Editing a minibinder against a Thalassovita oxidoreductase molybdopterin binding domain protein

The surface covered by the binder was made mostly of loops, with a few strand residues among them, and it mixed aromatic and aliphatic side chains with charged groups and exposed backbone. It belonged to an oxidoreductase molybdopterin binding domain protein from Thalassovita, and the sequence used may be one domain of that protein.

Target sequence: MSGQFLHYAAVTAVMNVAIWGPAAWAGPQDVVHLSGDVTAGTQSVSIADLEAIGLAEVETFNPHEANADQYAGVWLTDLIETFGTGQTQSVTLTAIDHYQAQFSRQEWQEMEVLLATRANGKFLEFETRGPMRVVIADYDETKRLHQETVAKWVWMITEIEFQD

Starting minibinder, 84 residues: MKRKSLKEAALQKPFSDEELEEAPEYVIEVVLEYGRWKNPGRTFDVEVIESDDERVVVRLRDLDDDDGEVIEEIEVPINRKPRR

Computed backbone of the complex, before any changes:
Amino acid sequence: MSGQFLHYAAVTAVMNVAIWGPAAWAGPQDVVHLSGDVTAGTQSVSIADLEAIGLAEVETFNPHEANADQYAGVWLTDLIETFGTGQTQSVTLTAIDHYQAQFSRQEWQEMEVLLATRANGKFLEFETRGPMRVVIADYDETKRLHQETVAKWVWMITEIEFQD
Amino acid sequence: MKRKSLKEAALQKPFSDEELEEAPEYVIEVVLEYGRWKNPGRTFDVEVIESDDERVVVRLRDLDDDDGEVIEEIEVPINRKPRR
């Protein structure tokens, strides 16, 4: 009974979003592509599927916007544990505009990298550089490792490549 | 229609003064890629309606609708290389 009721409610919500223009650019149905050394092979996952891994919340200073914002998303380590082979040595994040940055295993072990899917409670949209963007938790401009990774705050991420 | 605007440069690629004339086409390509990625199987038209050395404004239409309804106008700031 509850599953049937939930199914109808979900369909109704999706149809309303699909009809309205700006809402079609955002939300949990946005897709990110996973490739490389992924245990189940190359696949596409929705933002909703990523958040189901475990939605974390951080407040951190964003050096690119010179402000502190509230972000929610998935820890890079949790994403790697979920989809990687257990031997993952690096991930390459690719933005829609082809900008790339790579995080090494040493880097995600030494700092907390969040793959943000929401800012200030709202899903990331085109104008907020969605569907996904890098945020470093507890950004501290006095730490050299944090300073060296400022260029790795990739935004508009649509692809993640895993490399053993 | 409400125009959406990005807080900082939408695109991480920096443009020199010489590259600024290429920015409108680059923005069109990225917006088209974004639209196709977001809505596979749909056809979009992207038209530049304003352009200067700080931003490009595009108008997005869904060509699969009967009359090509305007979905959105988007203001895309240009990421500029620092000058000396």
């Amino acid at each position: 009974m509850s599953g049937q009721f939930l199914h109808y409610a979900a369909v109704t919500a999706v149809m309303n979003v699909a009809i309205w223009g700006p809402a079609a650019w955002a939300g949990p149905q946005d897709v990110v592509h996973l490739s490389g050394d992924v245990t189940a092979g190359t696949q596409s996952v929705s933002i909703a599927d990523l958040e189901a891994i475990g939605l974390a919340e951080v407040e951190t200073f964003n050096p690119h916007e010179a402000n502190a914002d509230q972000y929610a998303g998935v820890w890079l380590t949790d994403l790697i544990e979920t989809f990687g082979t257990g031997q993952t040595q690096s991930v390459t994040l690719t933005a829609i505009d082809h900008y790339q940055a790579q995080f090494s295993r040493q880097e995600w072990q030494e700092m907390e990298v969040l793959l943000a899917t929401r800012a200030n409670g709202k899903f990331l949209e085109f104008e907020t550089r969605g569907p996904m963007r890098v945020v470093i938790a507890d950004y501290d401009e006095t730490k050299r490792l944090h300073q060296e990774t400022v260029a790795k705050w990739v935004w508009m991420i649509t692809e993640i490549e895993f490399q053993d | 229609m409400k125009r959406k605007s990005l807080k900082e440069a939408a695109l991480q690629k920096p443009f020199s003064d010489e590259e600024l004339e290429e920015a409108p086409e680059y923005v069109i390509e990225v917006v088209l890629e974004y639209g196709r990625w977001k809505n596979p199987g749909r056809t979009f038209d992207v038209e530049v309606i304003e352009s200067d050395d700080e931003r490009v404004v595009v108008r997005l239409r869904d060509l699969d609708d009967d009359d090509g309804e305007v979905i959105e106008e988007i203001e895309v700031p240009i990421n500029r290389k620092p000058r000396r």

All structures and binding effects here were computed estimates that would need confirming by experiment.

At the start, the binder's first strand and the loop after it formed backbone hydrogen bonds with target R129, W155 and D97. Its first helix lay across target W25, D30, I96, D97 and F126. Each new design was made from the best design so far and compared with it, and edits were carried forward only where stated.

Design 1 combined Q12A, in the loop after the first strand, with W37Y, in the first helix. Predicted binding stayed about level. Binder A12 kept the backbone hydrogen bond to target D97 and the contact with Y99, but no longer reached V154 or W155. Binder Y37 reproduced the tryptophan's contacts, including its hydrogen bond to the backbone of target V31. The binder moved somewhat and lost hydrogen bonds elsewhere, so the contacts alone did not explain the even result.

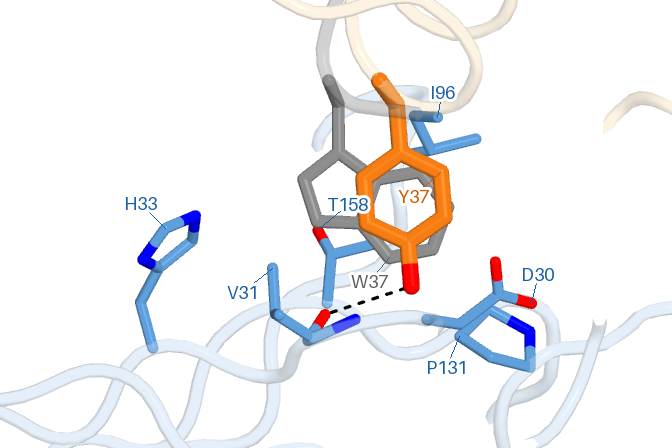
W37Y is shown with the old side chain in gray, the new one in orange, and target D30, V31, H33, I96, P131 and T158 in blue. Dashes in these pictures mark polar contacts in a single prediction; the text follows the consensus of the predictions, so the two can differ.

Design 2 carried W37F alone, which was computed to be roughly neutral for binding. Phenylalanine keeps an aromatic ring but cannot donate the hydrogen bond that binder W37 made to target V31. The variant could not be placed reliably on the target, leaving its contacts unknown.

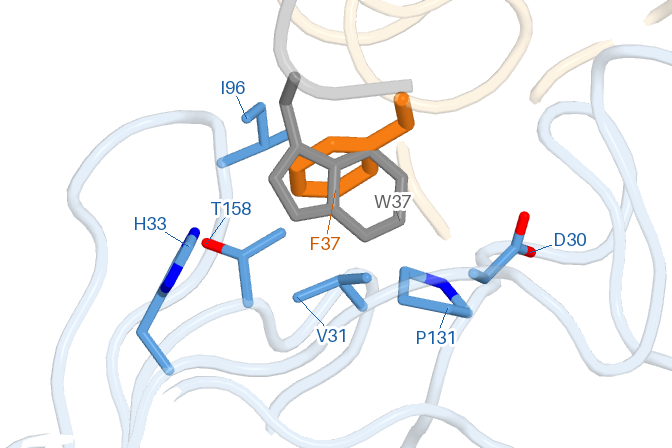
W37F is laid onto the earlier design's pose, beside target D30, V31, I96, P131 and T158.

Design 3, with L11R in the loop and Y34W in the helix, was predicted to keep about the same affinity. Binder residue 11 left target D97 and only grazed P63, H64 and A66. Binder W34 retained target I96, F126 and M156, and exchanged W25 for E125 and G130. The binder sat in a different orientation, apparently with no net advantage.

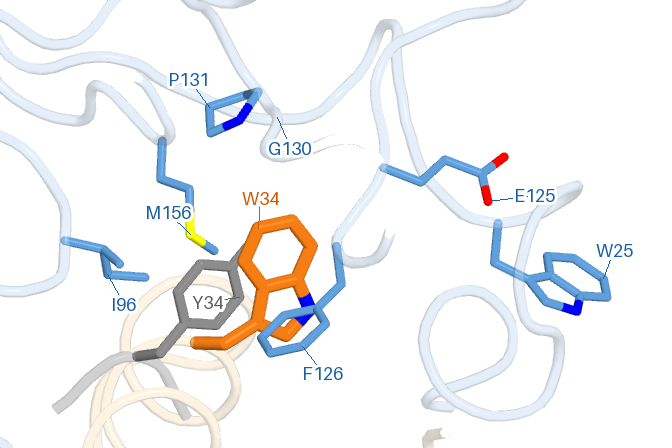
Y34W is shown among target W25, I96, E125, F126, G130 and M156.

Design 4 paired K4L, near the N terminus, with A10I, in the first strand. Modelled binding was little changed. Binder L4 gave up the lysine's salt bridge to target E127, while binder I10 lost the backbone hydrogen bond to target W155 and merely brushed D97. The binder resettled, suggesting that neither link was essential in this background.

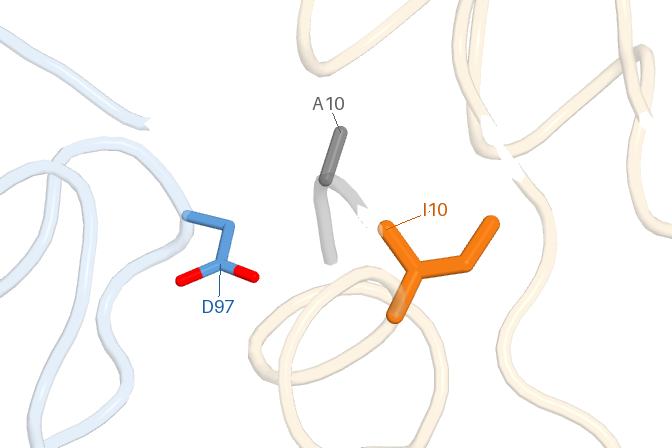
A10I is shown near target D97, with the old binder laid onto the new pose.

Design 5 introduced K38R in the helix, an edit predicted to be about neutral. Arginine preserved the salt bridge to target D30 and added a hydrogen bond to the backbone of W25. Binder L11 and Y26 stopped resting against target D97, which may have offset that addition.

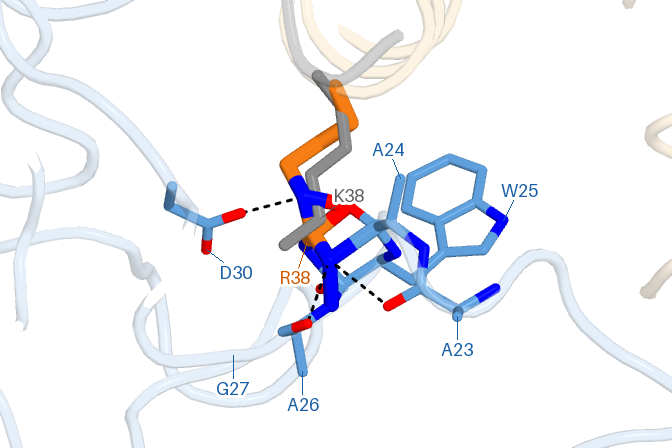
K38R is shown with target A23 through G27 and D30.

Design 6, carrying L11Y and V30K, was expected to lose affinity. Binder L11 in the loop and V30 in the helix had both leaned against target D97. Larger side chains may have crowded that spot, but the variant's placement was uncertain and neither edit was tested alone.

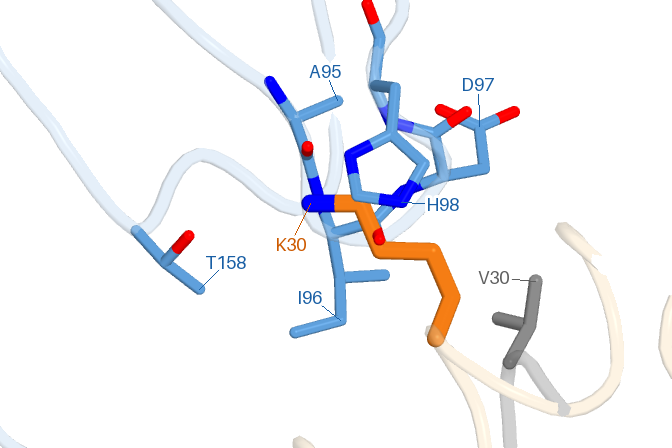
V30K is laid onto the earlier design's pose, near target A95, I96, D97, H98 and T158.

Design 7 made the single edit E8I in the first strand, and predicted binding rose sharply. The glutamate had touched target E65 and made a backbone hydrogen bond to R129, whereas isoleucine settled against target F126 and M156. As the binder adjusted, its A9 formed a backbone-to-backbone hydrogen bond with target F126 and its Q12 gained a hydrogen bond to target D97. Exchanging an acid for a branched, strand-favoring hydrophobic residue probably seated the strand better on this nonpolar patch. E8I was carried forward.

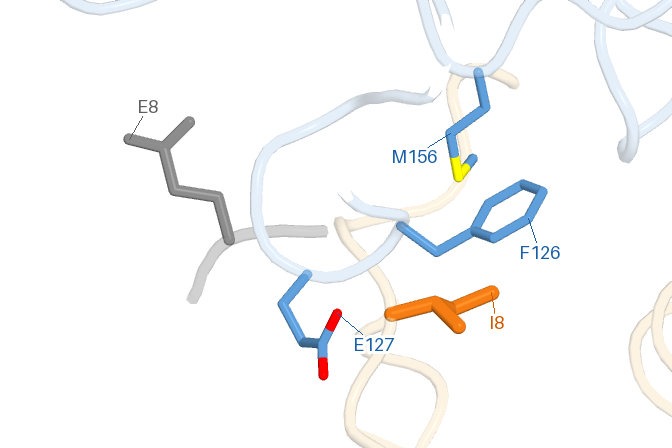
E8I is shown with target F126, E127 and M156, the old binder laid onto the new pose.

In design 8, Q12G and W37F together were predicted to hinder binding severely. Binder Q12 had engaged target D97, Y99 and W155, and binder W37 had covered the area around target V31, I96 and P131. No dependable arrangement emerged for the variant. The earlier tolerance of W37F cast suspicion on the glycine, although that comparison predated E8I.

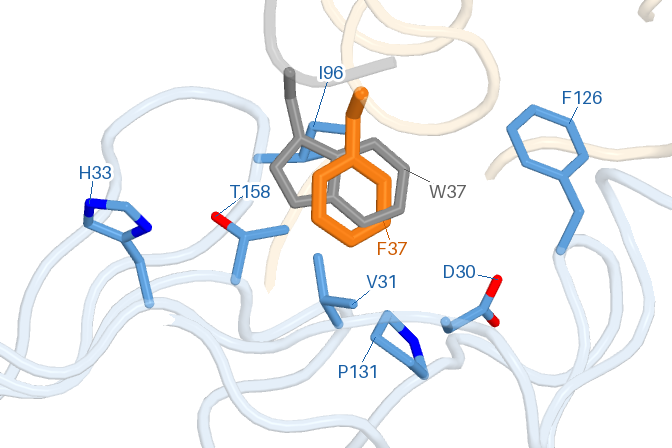
W37F is shown with target D30, V31, I96, F126, P131 and T158.

Design 9, with A9V in the strand and W37R in the helix, was predicted to gain affinity. Binder V9 lay against target F126, E127 and M156, though the alanine's backbone bond to F126 was gone. Binder R37 gave up much of the tryptophan's nonpolar contact, but kept the hydrogen bond to target V31 and added a salt bridge to D30. With the binder repositioned, its K7 also paired with target E127, while its I8 left target F126. Either edit could have supplied the gain, and both were kept.

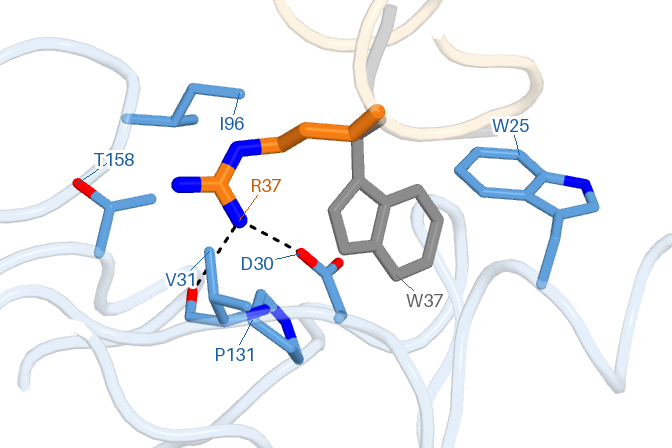
W37R is shown with target W25, D30, V31, I96, P131 and T158, the old binder laid onto the new pose.

Design 10 combined Q12G with K38R, and computed binding dropped steeply. Glycine retained the backbone hydrogen bond to target D97, but lost the contacts with Y99 and W155 and the hydrogen bonds to the backbone of W153 and W155. It may also have loosened the binder's loop. Binder R38 only skimmed target A23 and W25, where the lysine had rested on W25.

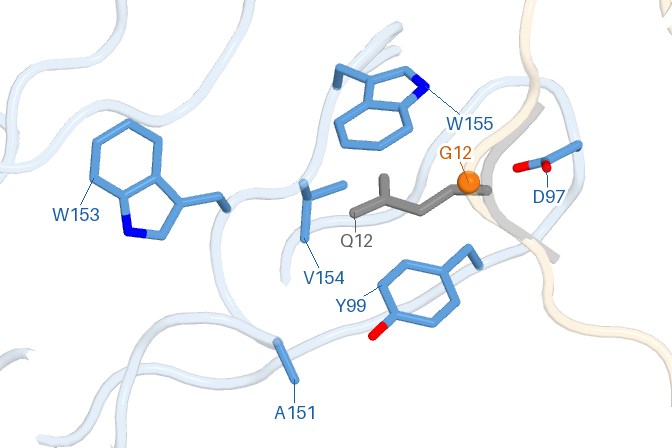
Q12G is shown with target D97, Y99, A151, W153, V154 and W155.

In design 11, K7L in the strand and K13Y in the loop were together about neutral for predicted binding. Binder L7 lost the salt bridge to target E127. Binder Y13 made the same backbone hydrogen bond to target D97 as the lysine had, an interaction that needs no particular side chain.

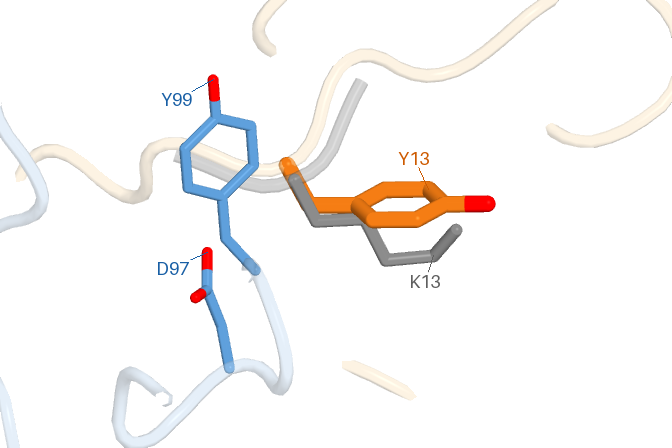
K13Y is shown beside target D97 and Y99.

Design 12, the Q12D variant, was predicted to lose a great deal of affinity. Aspartate still met target D97, Y99 and W155, but missed the hydrogen bond to the backbone of W153. Its side chain is shorter than glutamine's, has no amide to donate a hydrogen bond, and brings negative charge near target D97, any of which could have mattered. The effects spread, as binder A10 lost its hydrogen bond to target W155 and binder R37 its salt bridge to target D30. New hydrogen bonds from binder R83 did not compensate.

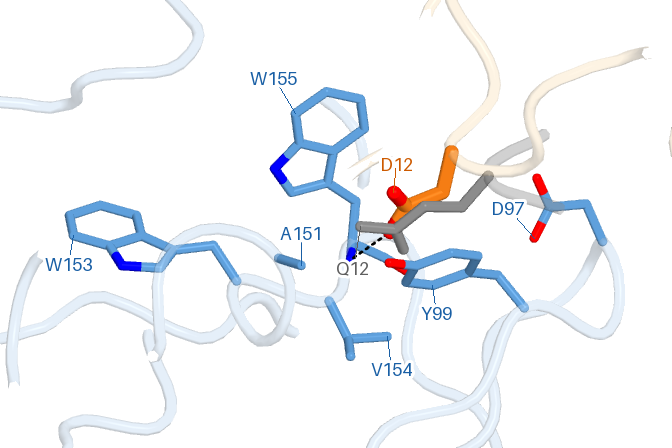
Q12D is shown with target D97, Y99, A151, W153, V154 and W155.

Design 13 carried Y26A in the helix and E69K in a later loop, and modelled binding fell. Binder A26 still touched target D97 but could not make the tyrosine's hydrogen bond to its backbone. Binder residue 69 had no lasting contact with the target in either form. The binder adopted a different orientation, perhaps from losing the tyrosine, though the charge reversal could not be excluded.

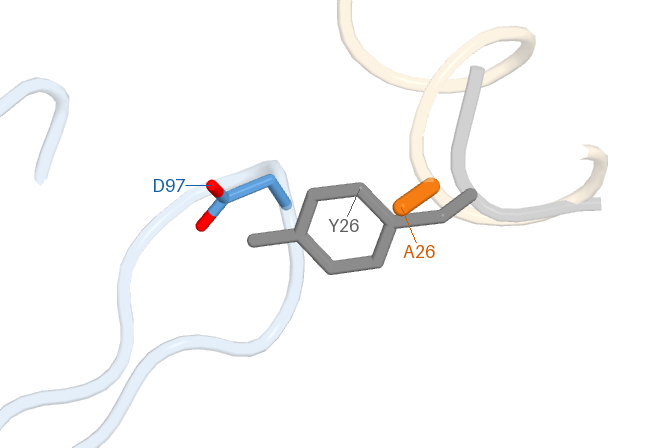
Y26A is shown near target D97, with the old binder laid onto the new pose.

In design 14, V30K and R37W were computed to hinder binding greatly. Binder V30 had sat against target I96 and D97, and restoring tryptophan removed the charge that paired with target D30. The modelled complex was too uncertain to read. V30K had now appeared in two designs with weaker predicted binding, hinting that a long charged side chain fitted poorly there.

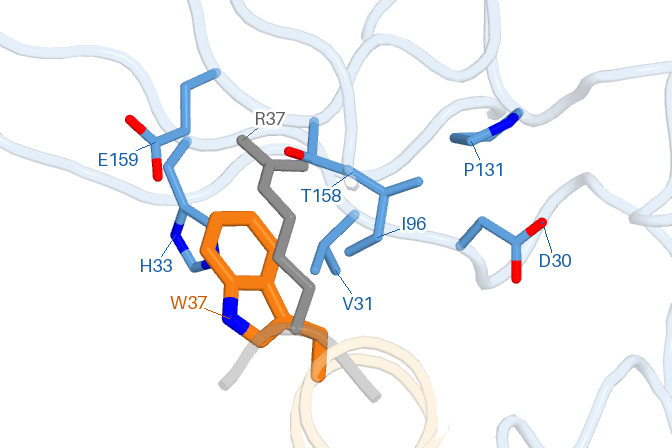
R37W is shown with target D30, V31, I96, P131, T158 and E159.

Design 15, with K38R alone, was expected to keep roughly the affinity of the best design so far. Binder residue 38 exchanged its contact with target W25 for a glancing one with G21, and binder V30 picked up target F126. Since design 10 had the same parent, this result pointed to Q12G as the main source of that design's large loss.

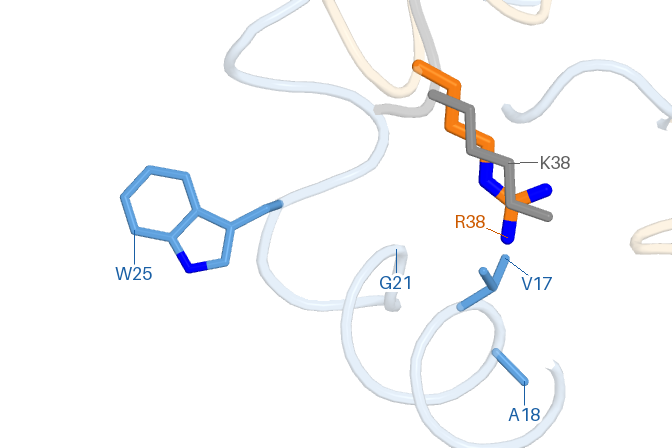
K38R is shown with target V17, A18, G21 and W25.

Design 16 paired A10E in the first strand with P77K in the fourth, and predicted binding rose. Binder E10 kept the backbone hydrogen bond to target W155 and added a salt bridge to R129, while binder L11 lost touch with target M156. Binder residue 77 made no consistent target contact before or after. The new charge pair was the visible explanation, but removing a proline from a strand might also have helped the fold. Both edits were carried forward.

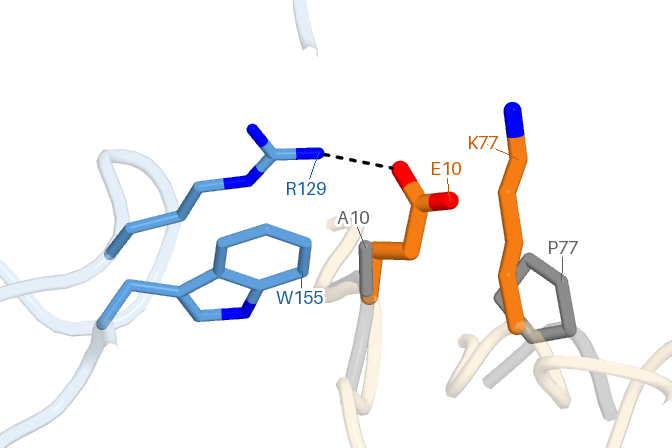
A10E and P77K are shown with target R129 and W155.

In design 17, Q12R and Y34F were predicted to hinder binding. Binder R12 stayed against target Y99, V154 and W155, but its hydrogen bonds to the target backbone went to A151 and W153 in place of W153 and W155. Binder F34 kept target F126 and added W25. Elsewhere, binder Y26 came away from target D97 and binder V9 from target M156, so accommodating the longer arginine may have disturbed other contacts, though the edits were not separated.

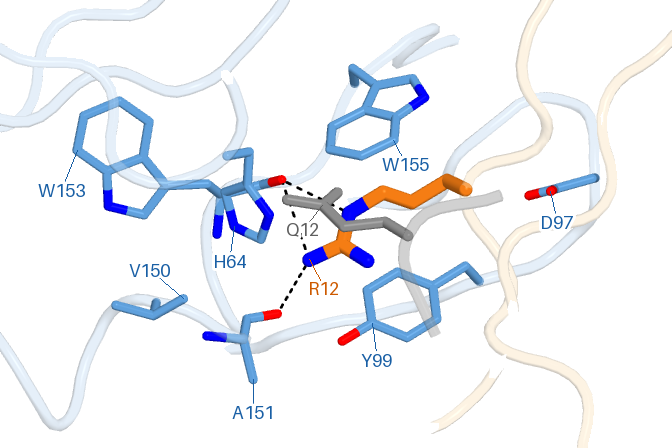
Q12R is shown with target H64, D97, Y99, A151, W153 and W155.

Design 18, the L11M and R37M variant, was computed to lose affinity. Binder M11 touched target D97 as the leucine had. Binder M37 lay against target D30 and P131, but had neither the salt bridge to D30 nor the hydrogen bond to V31. Losing those polar links seemed the likelier cause.

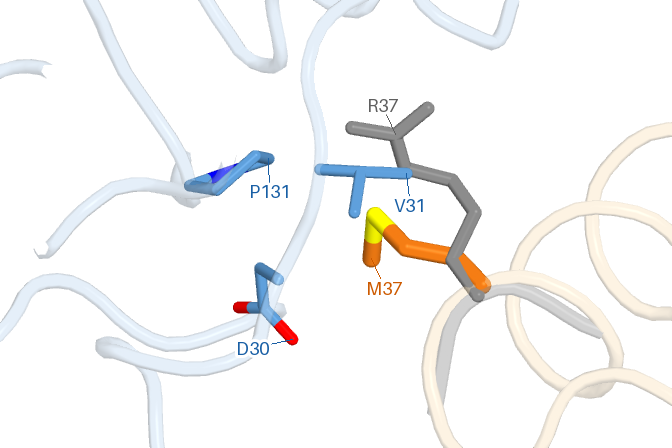
R37M is shown with target D30, V31 and P131, the old binder laid onto the new pose.

The best design overall was design 16, which carried E8I, A9V, A10E, W37R and P77K. Its predicted binding was far better than that of the starting design, and its interface was modelled with confidence.

Final sequence: MKRKSLKIVELQKPFSDEELEEAPEYVIEVVLEYGRRKNPGRTFDVEVIESDDERVVVRLRDLDDDDGEVIEEIEVKINRKPRR

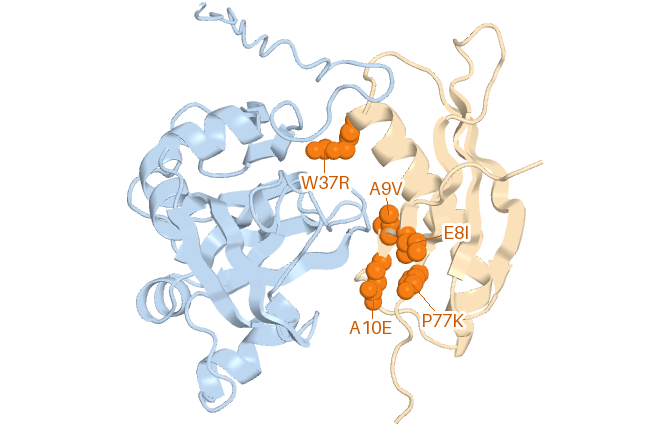
The whole final complex is shown with the target in pale blue, the binder in pale orange, and the side chains that differ from the start as orange spheres.

Taken together, the predictions favored a binder whose first strand offered branched hydrophobic residues near target F126 and M156. Isoleucine at binder position 8 was the only gain traced to a single edit, although in the final model V9 occupied that patch, so I8 may have come to act indirectly. The favored design also matched target charges, with binder E10 against target R129 and binder R37 against target D30, each introduced alongside another edit. Salt bridges from binder K4 or K7 to target E127 appeared dispensable.

In the loop, the predictions favored glutamine at binder position 12, lying against target Y99 and hydrogen bonding to the backbone of W153 and W155. Alanine was tolerated in a paired edit of the starting design, so this preference may have depended on how the strand later sat. In the helix, they favored keeping binder Y26 for its hydrogen bond to target D97, a compact V30 against target I96, and an aromatic residue at position 34 against target F126, while position 38 accepted lysine or arginine. The clearest things to avoid were aspartate and glycine at binder position 12. On the weaker evidence of paired edits, the predictions also disfavored arginine at 12, alanine at 26, lysine at 30, and giving up the arginine at 37 once it was in place.